# Designing a minibinder against a DUF4760 domain-containing protein from Pasteurellaceae

Target sequence: MELLISNNSNEYYRKRRKAYMAMRDSGVNLTVLACALNDKNATAEQKRQNFIVLDVLNAIEFICVGIKEDLFDEAVYKRMSKSSVIKDWNTLKPYIMELRRINNNNNKLFCEFEWLATKWESE

Starting binder: MRRRFSDDEIIRILAEFAVLLFDNGNDLSREEKKKAFRAIIKSVEENNDDLSPETIEKLKDMLKSF

The two are predicted to dock like this:
């Protein structure tokens, strides 16, 4: 199976990050957006926004798992991304909490992101 | 012993990391970011000794995109 990553993967990830930041800055209520995941009447815009947010969340979680499993040097990543990771956690926390709730209180959803962000907030 | 990450998972993780590294408005210069990414690739090679040569080349090629 071909990976999600292609020869143009950097551009895809860059566009996705830009779309997320635009949505974040537009003031979308992220708890309401997460509720729309289970809503048969979700608008096309809400479905698009949910795709973007979940794709960003999965990307961050993969990186956090990589740090936790010693795939690469945490200190280097922290120097580069500490403030961004903390900011994204505080922005996305309401979405994650609602996502966990609608999935039978599954607290494992994005738990490596929570672990890294809270660890770095305390340092 | 089973490897914790497939070659495909490693490629995805580093592609996501590269975007976060290079598109953040952090304090590092572009050259410092490149140096850090090279160090991360080296760390991945050292911690995942069964990576294919094709995977290693893909990781190095990511750096050329930034």
């Amino acid at each position: 199976m071909e990976l999600l990553i292609s020869n143009n993967s950097n551009e895809y990830y860059r566009k996705r990050r830009k779309a997320y930041m635009a949505m974040r800055d537009s003031g979308v209520n992220l708890t309401v957006l997460a509720c729309a995941l289970n809503d048969k009447n979700a608008t096309a815009e809400q479905k698009r926004q949910n795709f973007i947010v979940l794709d960003v969340l999965n990307a961050i979680e993969f990186i956090c798992v990589g740090i936790k499993e010693d795939l690469f040097d945490e200190a280097v990543y922290k120097r580069m991304s500490k403030s961004s990771v903390i900011k994204d956690w505080n922005t996305l926390k309401p979405y994650i909490m609602e996502l966990r709730r609608i999935n039978n209180n599954n607290n494992k959803l994005f738990c490596e992101f929570e672990w890294l962000a809270t660890k770095w907030e305390s340092e | 012993m089973r490897r914790r990450f497939s070659d495909d998972e490693i490629i995805r993780i580093l592609a996501e990391f590269a975007v976060l590294l290079f598109d953040n408005g952090n304090d590092l210069s572009r050259e410092e970011k490149k140096k850090a990414f090279r160090a991360i690739i080296k760390s991945v090679e050292e911690n995942n000794d069964d990576l294919s040569p094709e995977t290693i080349e893909k990781l190095k090629d990511m750096l050329k995109s930034f």

All structures and binding outcomes here were computed, and none was measured.

## 1. R4K

The first candidate shortened a positive side chain in the binder's N-terminal loop. The starting design could not be placed reliably on the target, so R4 had no known partners. Against this incumbent, R4K was predicted to bind about the same. Its placement was equally uncertain, and it was dropped.

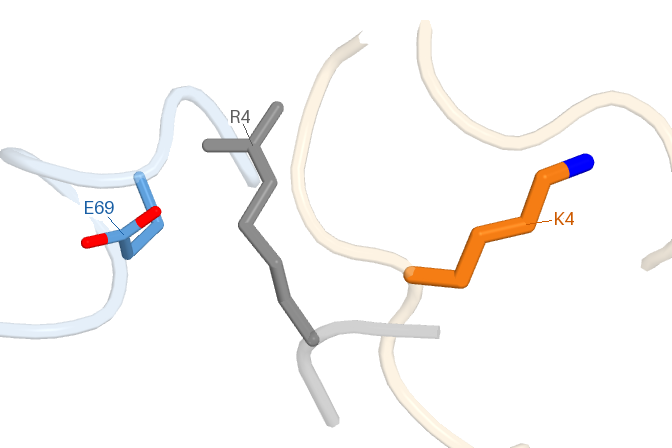
R4K near target E69, with the old side chain gray, the new one orange and the target's residues blue. Here and below, any dashes link polar atoms that lie close in one sampled model; only those that persist from model to model count as bonds in the text.

## 2. F5V/I40E

These changes shrank loop residue F5 and put a charge at I40 in helix 2, neither of which had assignable contacts. The modelled interface bound worse. Both changes removed hydrophobic surface, but without a credible complex the cause stayed open.

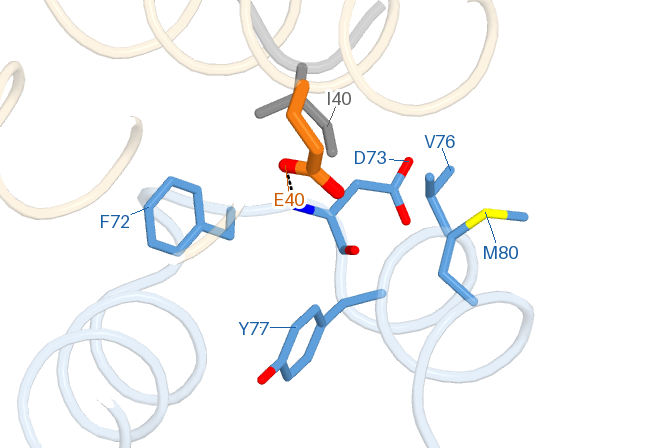
I40E with target F72, D73, V76, Y77 and M80.

## 3. D23T/N26W/S43M

D23 and N26 lay in a binder loop and S43 in helix 2, all without known partners. The substitutions reduced predicted affinity. The added tryptophan and methionine did not settle the binding mode, leaving no contacts to explain the loss.

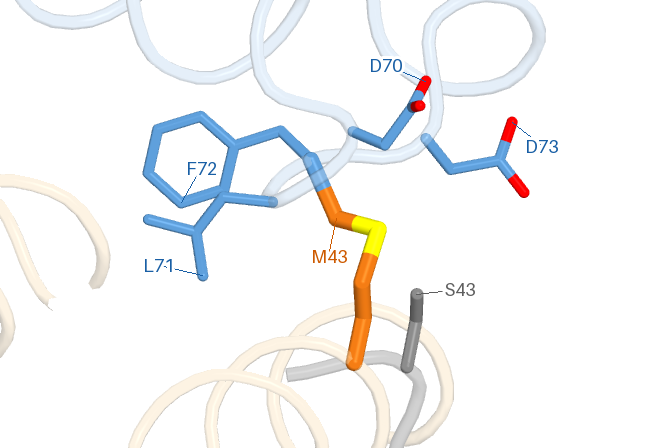
S43M with target D70, L71, F72 and D73.

## 4. L21V

This change trimmed a leucine in helix 1 of the still unplaced binder. The complex was predicted to form about as readily. Its geometry remained unresolved, and the incumbent stayed.

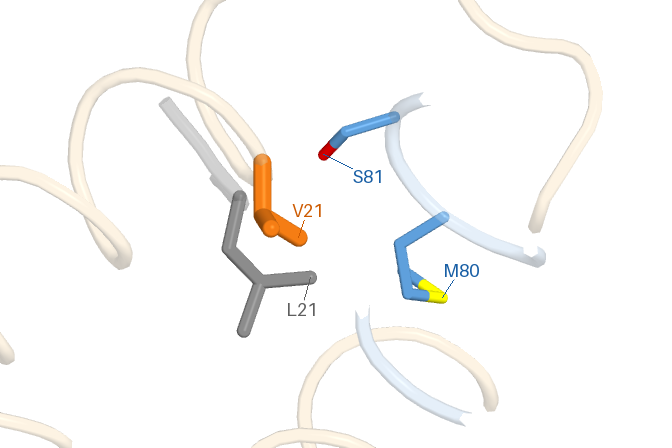
L21V with target M80 and S81.

## 5. A15G/N47E

This candidate removed a methyl group from helix 1 and added an acid to helix 2, again at positions with no established contacts. The binder was expected to bind about as tightly. No dependable arrangement emerged, and neither change was kept.

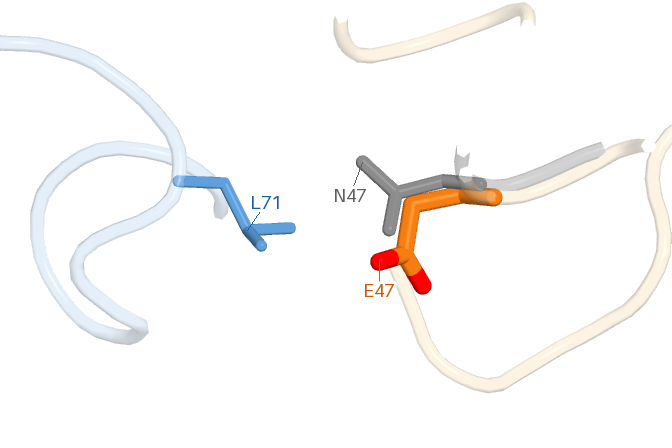
N47E near target L71, with the old binder laid onto the new pose.

## 6. I13L/I40M/N47K

I13 in helix 1 and I40 and N47 in helix 2, none with a defined partner, changed together. The result was a stronger predicted hit and became the incumbent.

The binder now had a credible position. L13 rested against target F62, I63 and F72, and M40 against target F72, V76 and Y77. K47 lay along target D70 and L71, forming a salt bridge with D70. Leucine and flexible methionine plausibly fitted this aromatic-rich patch while lysine secured its acidic edge, though no single change could be credited.

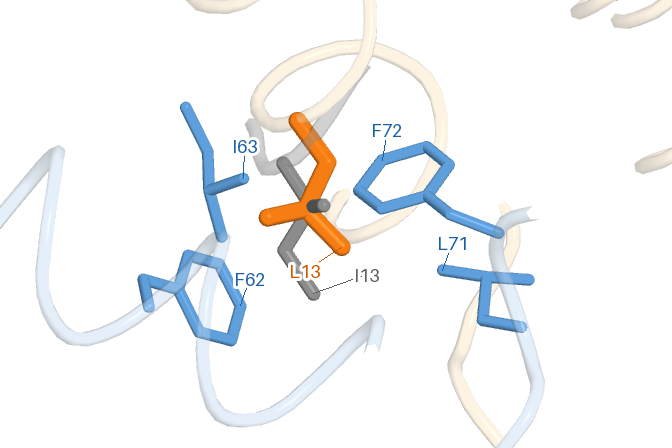
I13L with target F62, I63, L71 and F72.

## 7. E16N/V44M/F66Q

In helix 1, E16 touched target Y13, A59 and I63 and formed a salt bridge with target R16. V44 in helix 2 met target L71 and F72, and the terminal F66 met target N10 and R14. The variant was predicted to bind more weakly than the incumbent. Its placement became uncertain again, and the lost charge, the longer side chain at 44 or the missing ring could each have contributed.

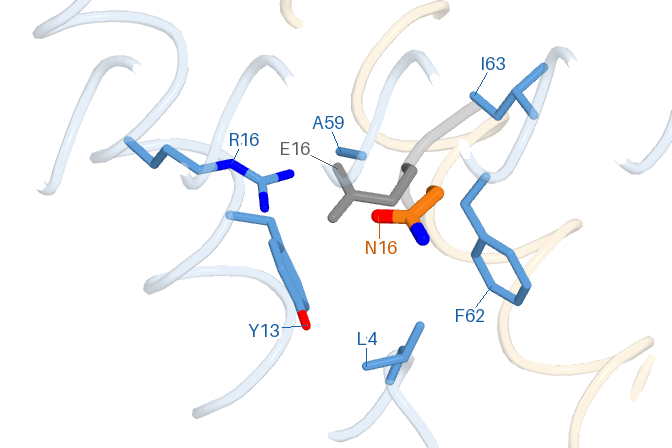
E16N with target Y13, R16, A59, F62 and I63.

## 8. N24K

Loop residue N24 hydrogen-bonded to target R17 and S84. With lysine there, the computed interface bound worse, and the binder again lacked a reliable position. Lysine cannot accept a hydrogen bond as asparagine does, and its charge was probably unwelcome beside the target's arginine.

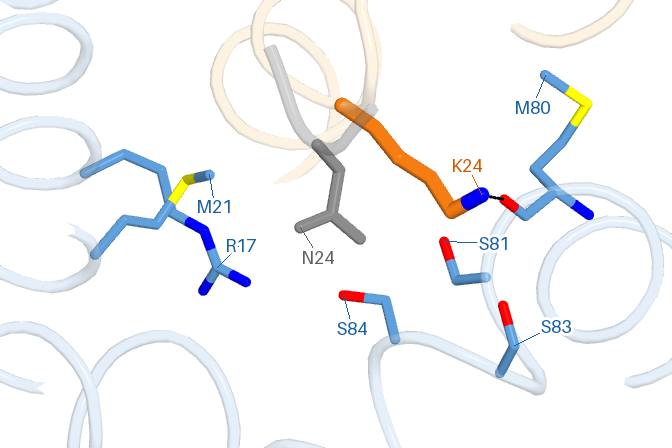
N24K with target R17, M21, M80 and S84.

## 9. L28H

L28, in the same loop, leaned against target M80. Histidine greatly enhanced predicted affinity and was carried forward.

H28 kept the M80 contact and added a hydrogen bond to the backbone of target R79. Elsewhere, binder D23, K33 and M40 gained contacts with target R14, M80 and D73, respectively. A ring able to both pack and hydrogen-bond probably anchored the loop and helped seat the rest.

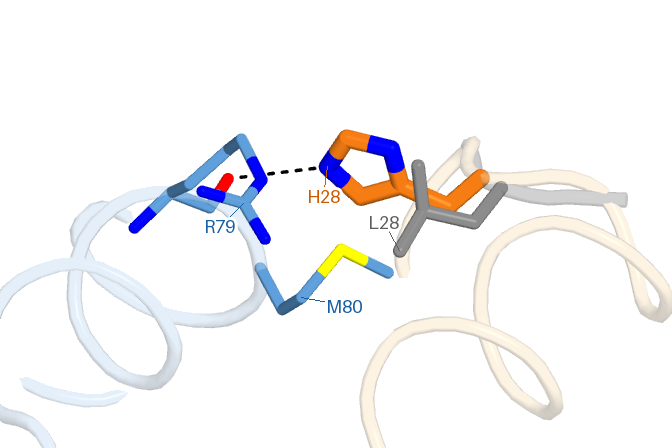
L28H with target R79 and M80.

## 10. I10V/I41A

I10 in helix 1 contacted target L71, while I41 in helix 2 had no consistent target partner. With both shortened, the complex was predicted to form more readily, making this the incumbent.

V10 only grazed L71, and A41 stayed out of the interface. However, binder F17 reached target F72 and binder N48 reached target L71, while binder L20 lost target I63. The smaller side chains may have let the helices settle differently, but the two changes were not separated.

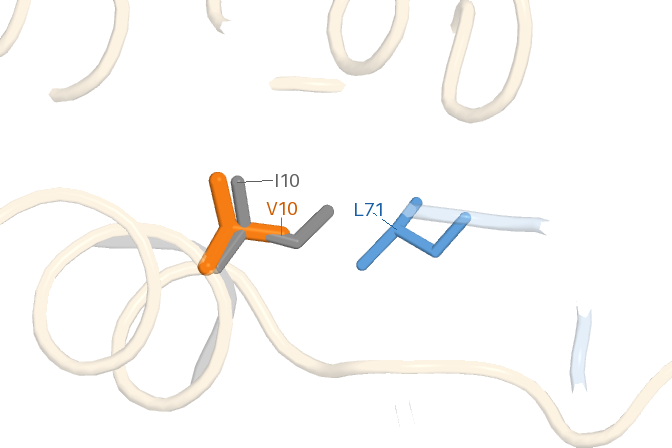
I10V with target L71.

## 11. E16F/L20I/S65E

E16 held its salt bridge to target R16, and L20, a helical turn away, lay against target R17 and Y77. S65 in helix 3 hydrogen-bonded to target N10 and made a backbone hydrogen bond with target R14. With the three changes, the binder was expected to bind less tightly.

F16 added target F62 but gave up the salt bridge, I20 made only glancing contacts, and E65 touched target L3 instead of its former partners. Binder D23 switched its salt bridge from target R14 to R17. The extra hydrophobic contact apparently did not repay these disruptions.

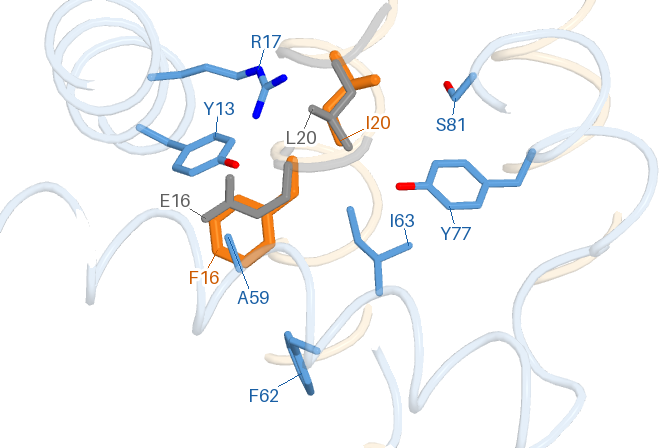
E16F/L20I with target Y13, R17, F62, I63 and Y77.

## 12. F17W

F17 in helix 1 sat against target F72 and Y77. The tryptophan variant was a far weaker predicted hit.

W17 kept both partners, added target V76 and M80, and hydrogen-bonded to target S81. Yet binder A15, V19 and L20 lost target Y13, R14 and Y77, respectively. The larger ring probably gained its contacts by pushing the rest of helix 1 out of place.

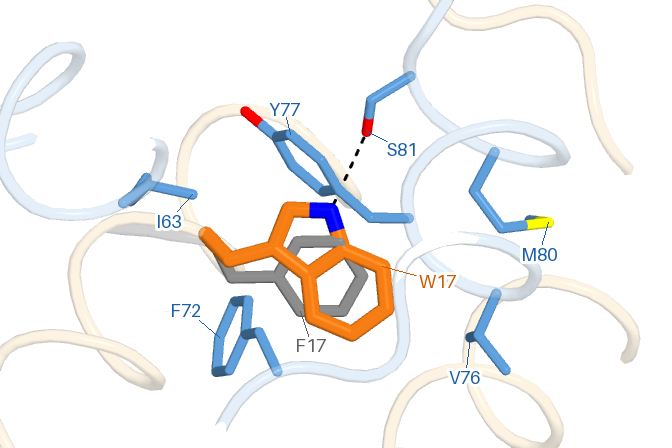
F17W with target F72, V76, Y77, M80 and S81.

## 13. E16F/N24E/S43A

E16 and N24 supplied polar links to target R16, R17 and S84, whereas S43 merely brushed target L71 and D73. Against the incumbent, this variant was predicted to bind far more weakly.

F16 again traded the salt bridge for target F62. E24 lost both hydrogen bonds and only skimmed target K18, while A43 remained marginal. Binder D23 again moved from target R14 to R17. Blame could not be apportioned, but neither charge tried at 24 had fared well, suggesting a need for asparagine's short, neutral amide.

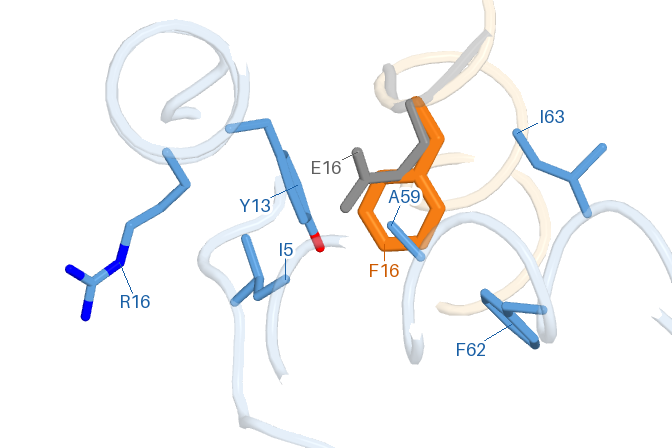
E16F with target Y13, R16, A59, F62 and I63.

## 14. S65E

This time S65, with its hydrogen bonds to target N10 and R14, changed alone. The modelled interface bound far worse.

E65 kept only a faint contact with N10, and binder N48 lost target L71. Glutamate was probably too long to reproduce serine's close hydrogen bonding. The loss exceeded that of candidate 11, which included this change, so the effects did not appear to be additive.

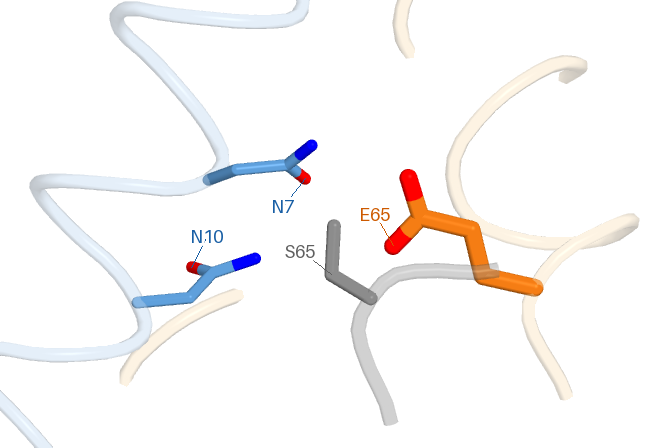
S65E with target N7 and N10, with the old binder laid onto the new pose.

## 15. F5R

Loop residue F5 covered target F62, E69 and L71. Arginine reduced predicted affinity.

R5 formed a salt bridge with E69 and kept L71 but lost F62, and binder N48 also lost L71. An exposed ion pair was probably a poor exchange for aromatic packing, consistent with the loss when valine was tried here alongside I40E.

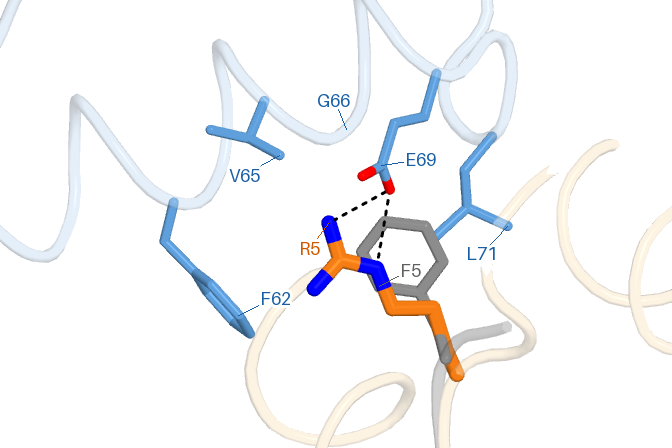
F5R with target F62, E69 and L71.

## 16. E32M

E32 in helix 2 made only a slight contact with target M80. With methionine, the complex was predicted to form far less readily.

M32 rested against target R79, while the distant binder residues S65 and F66 both lost target N10. The local contacts did not explain so large an effect.

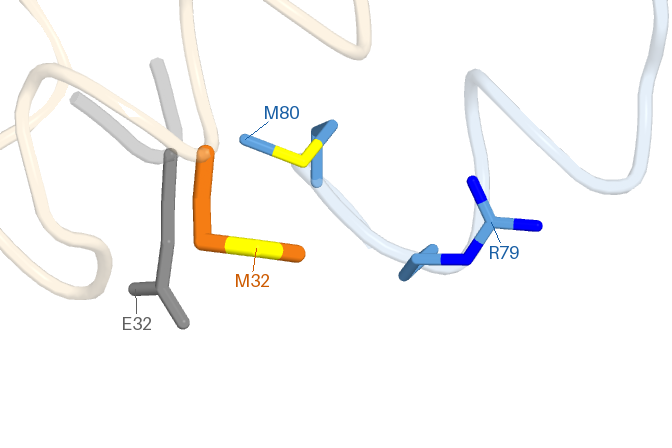
E32M with target R79 and M80.

## The best design and what the target wants

Candidate 10 was best overall, carrying I10V/I13L/L28H/I40M/I41A/N47K. It had a confidently modelled interface and was predicted to bind far better than the start.

Final binder: MRRRFSDDEVIRLLAEFAVLLFDNGNDHSREEKKKAFRAMAKSVEEKNDDLSPETIEKLKDMLKSF

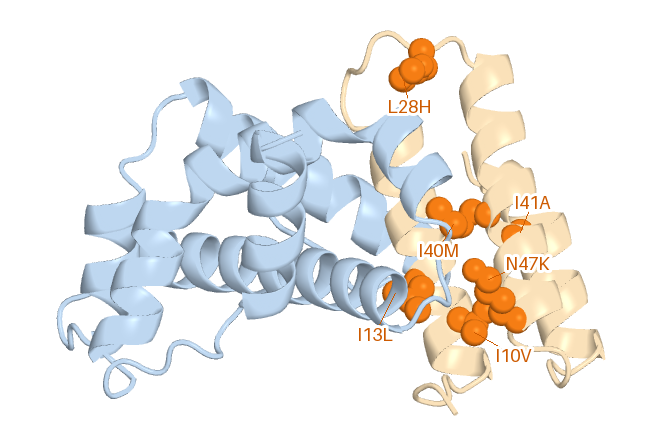
The final complex, with the target pale blue, the binder pale orange and side chains that differ from the start as orange spheres.

The predictions favored a closely fitted hydrophobic center. Binder F5, L13, F17, L20, M40 and V44 covered the patch formed by target F62, I63, L71, F72, V76 and Y77. Phenylalanine was preferred at 5 and 17, and the smaller V10 and A41 helped as a pair.

Around that center, the predictions favored specific polar partners: binder acids at 16 and 23 for target R16 and R14, and lysine at 47 for target D70. Asparagine at 24 linked target R17 and S84, histidine at 28 engaged the target R79 backbone and M80, and serine at 65 held target N10. Of these, only the choices at 24, 28 and 65 were tested by single changes.

The predictions argued against tryptophan at binder position 17, arginine at 5, a charge at 24, glutamate at 65 and methionine at 32, and every candidate that replaced E16 fared worse. A new contact was generally not worth having if it cost the ones already holding the binder in place.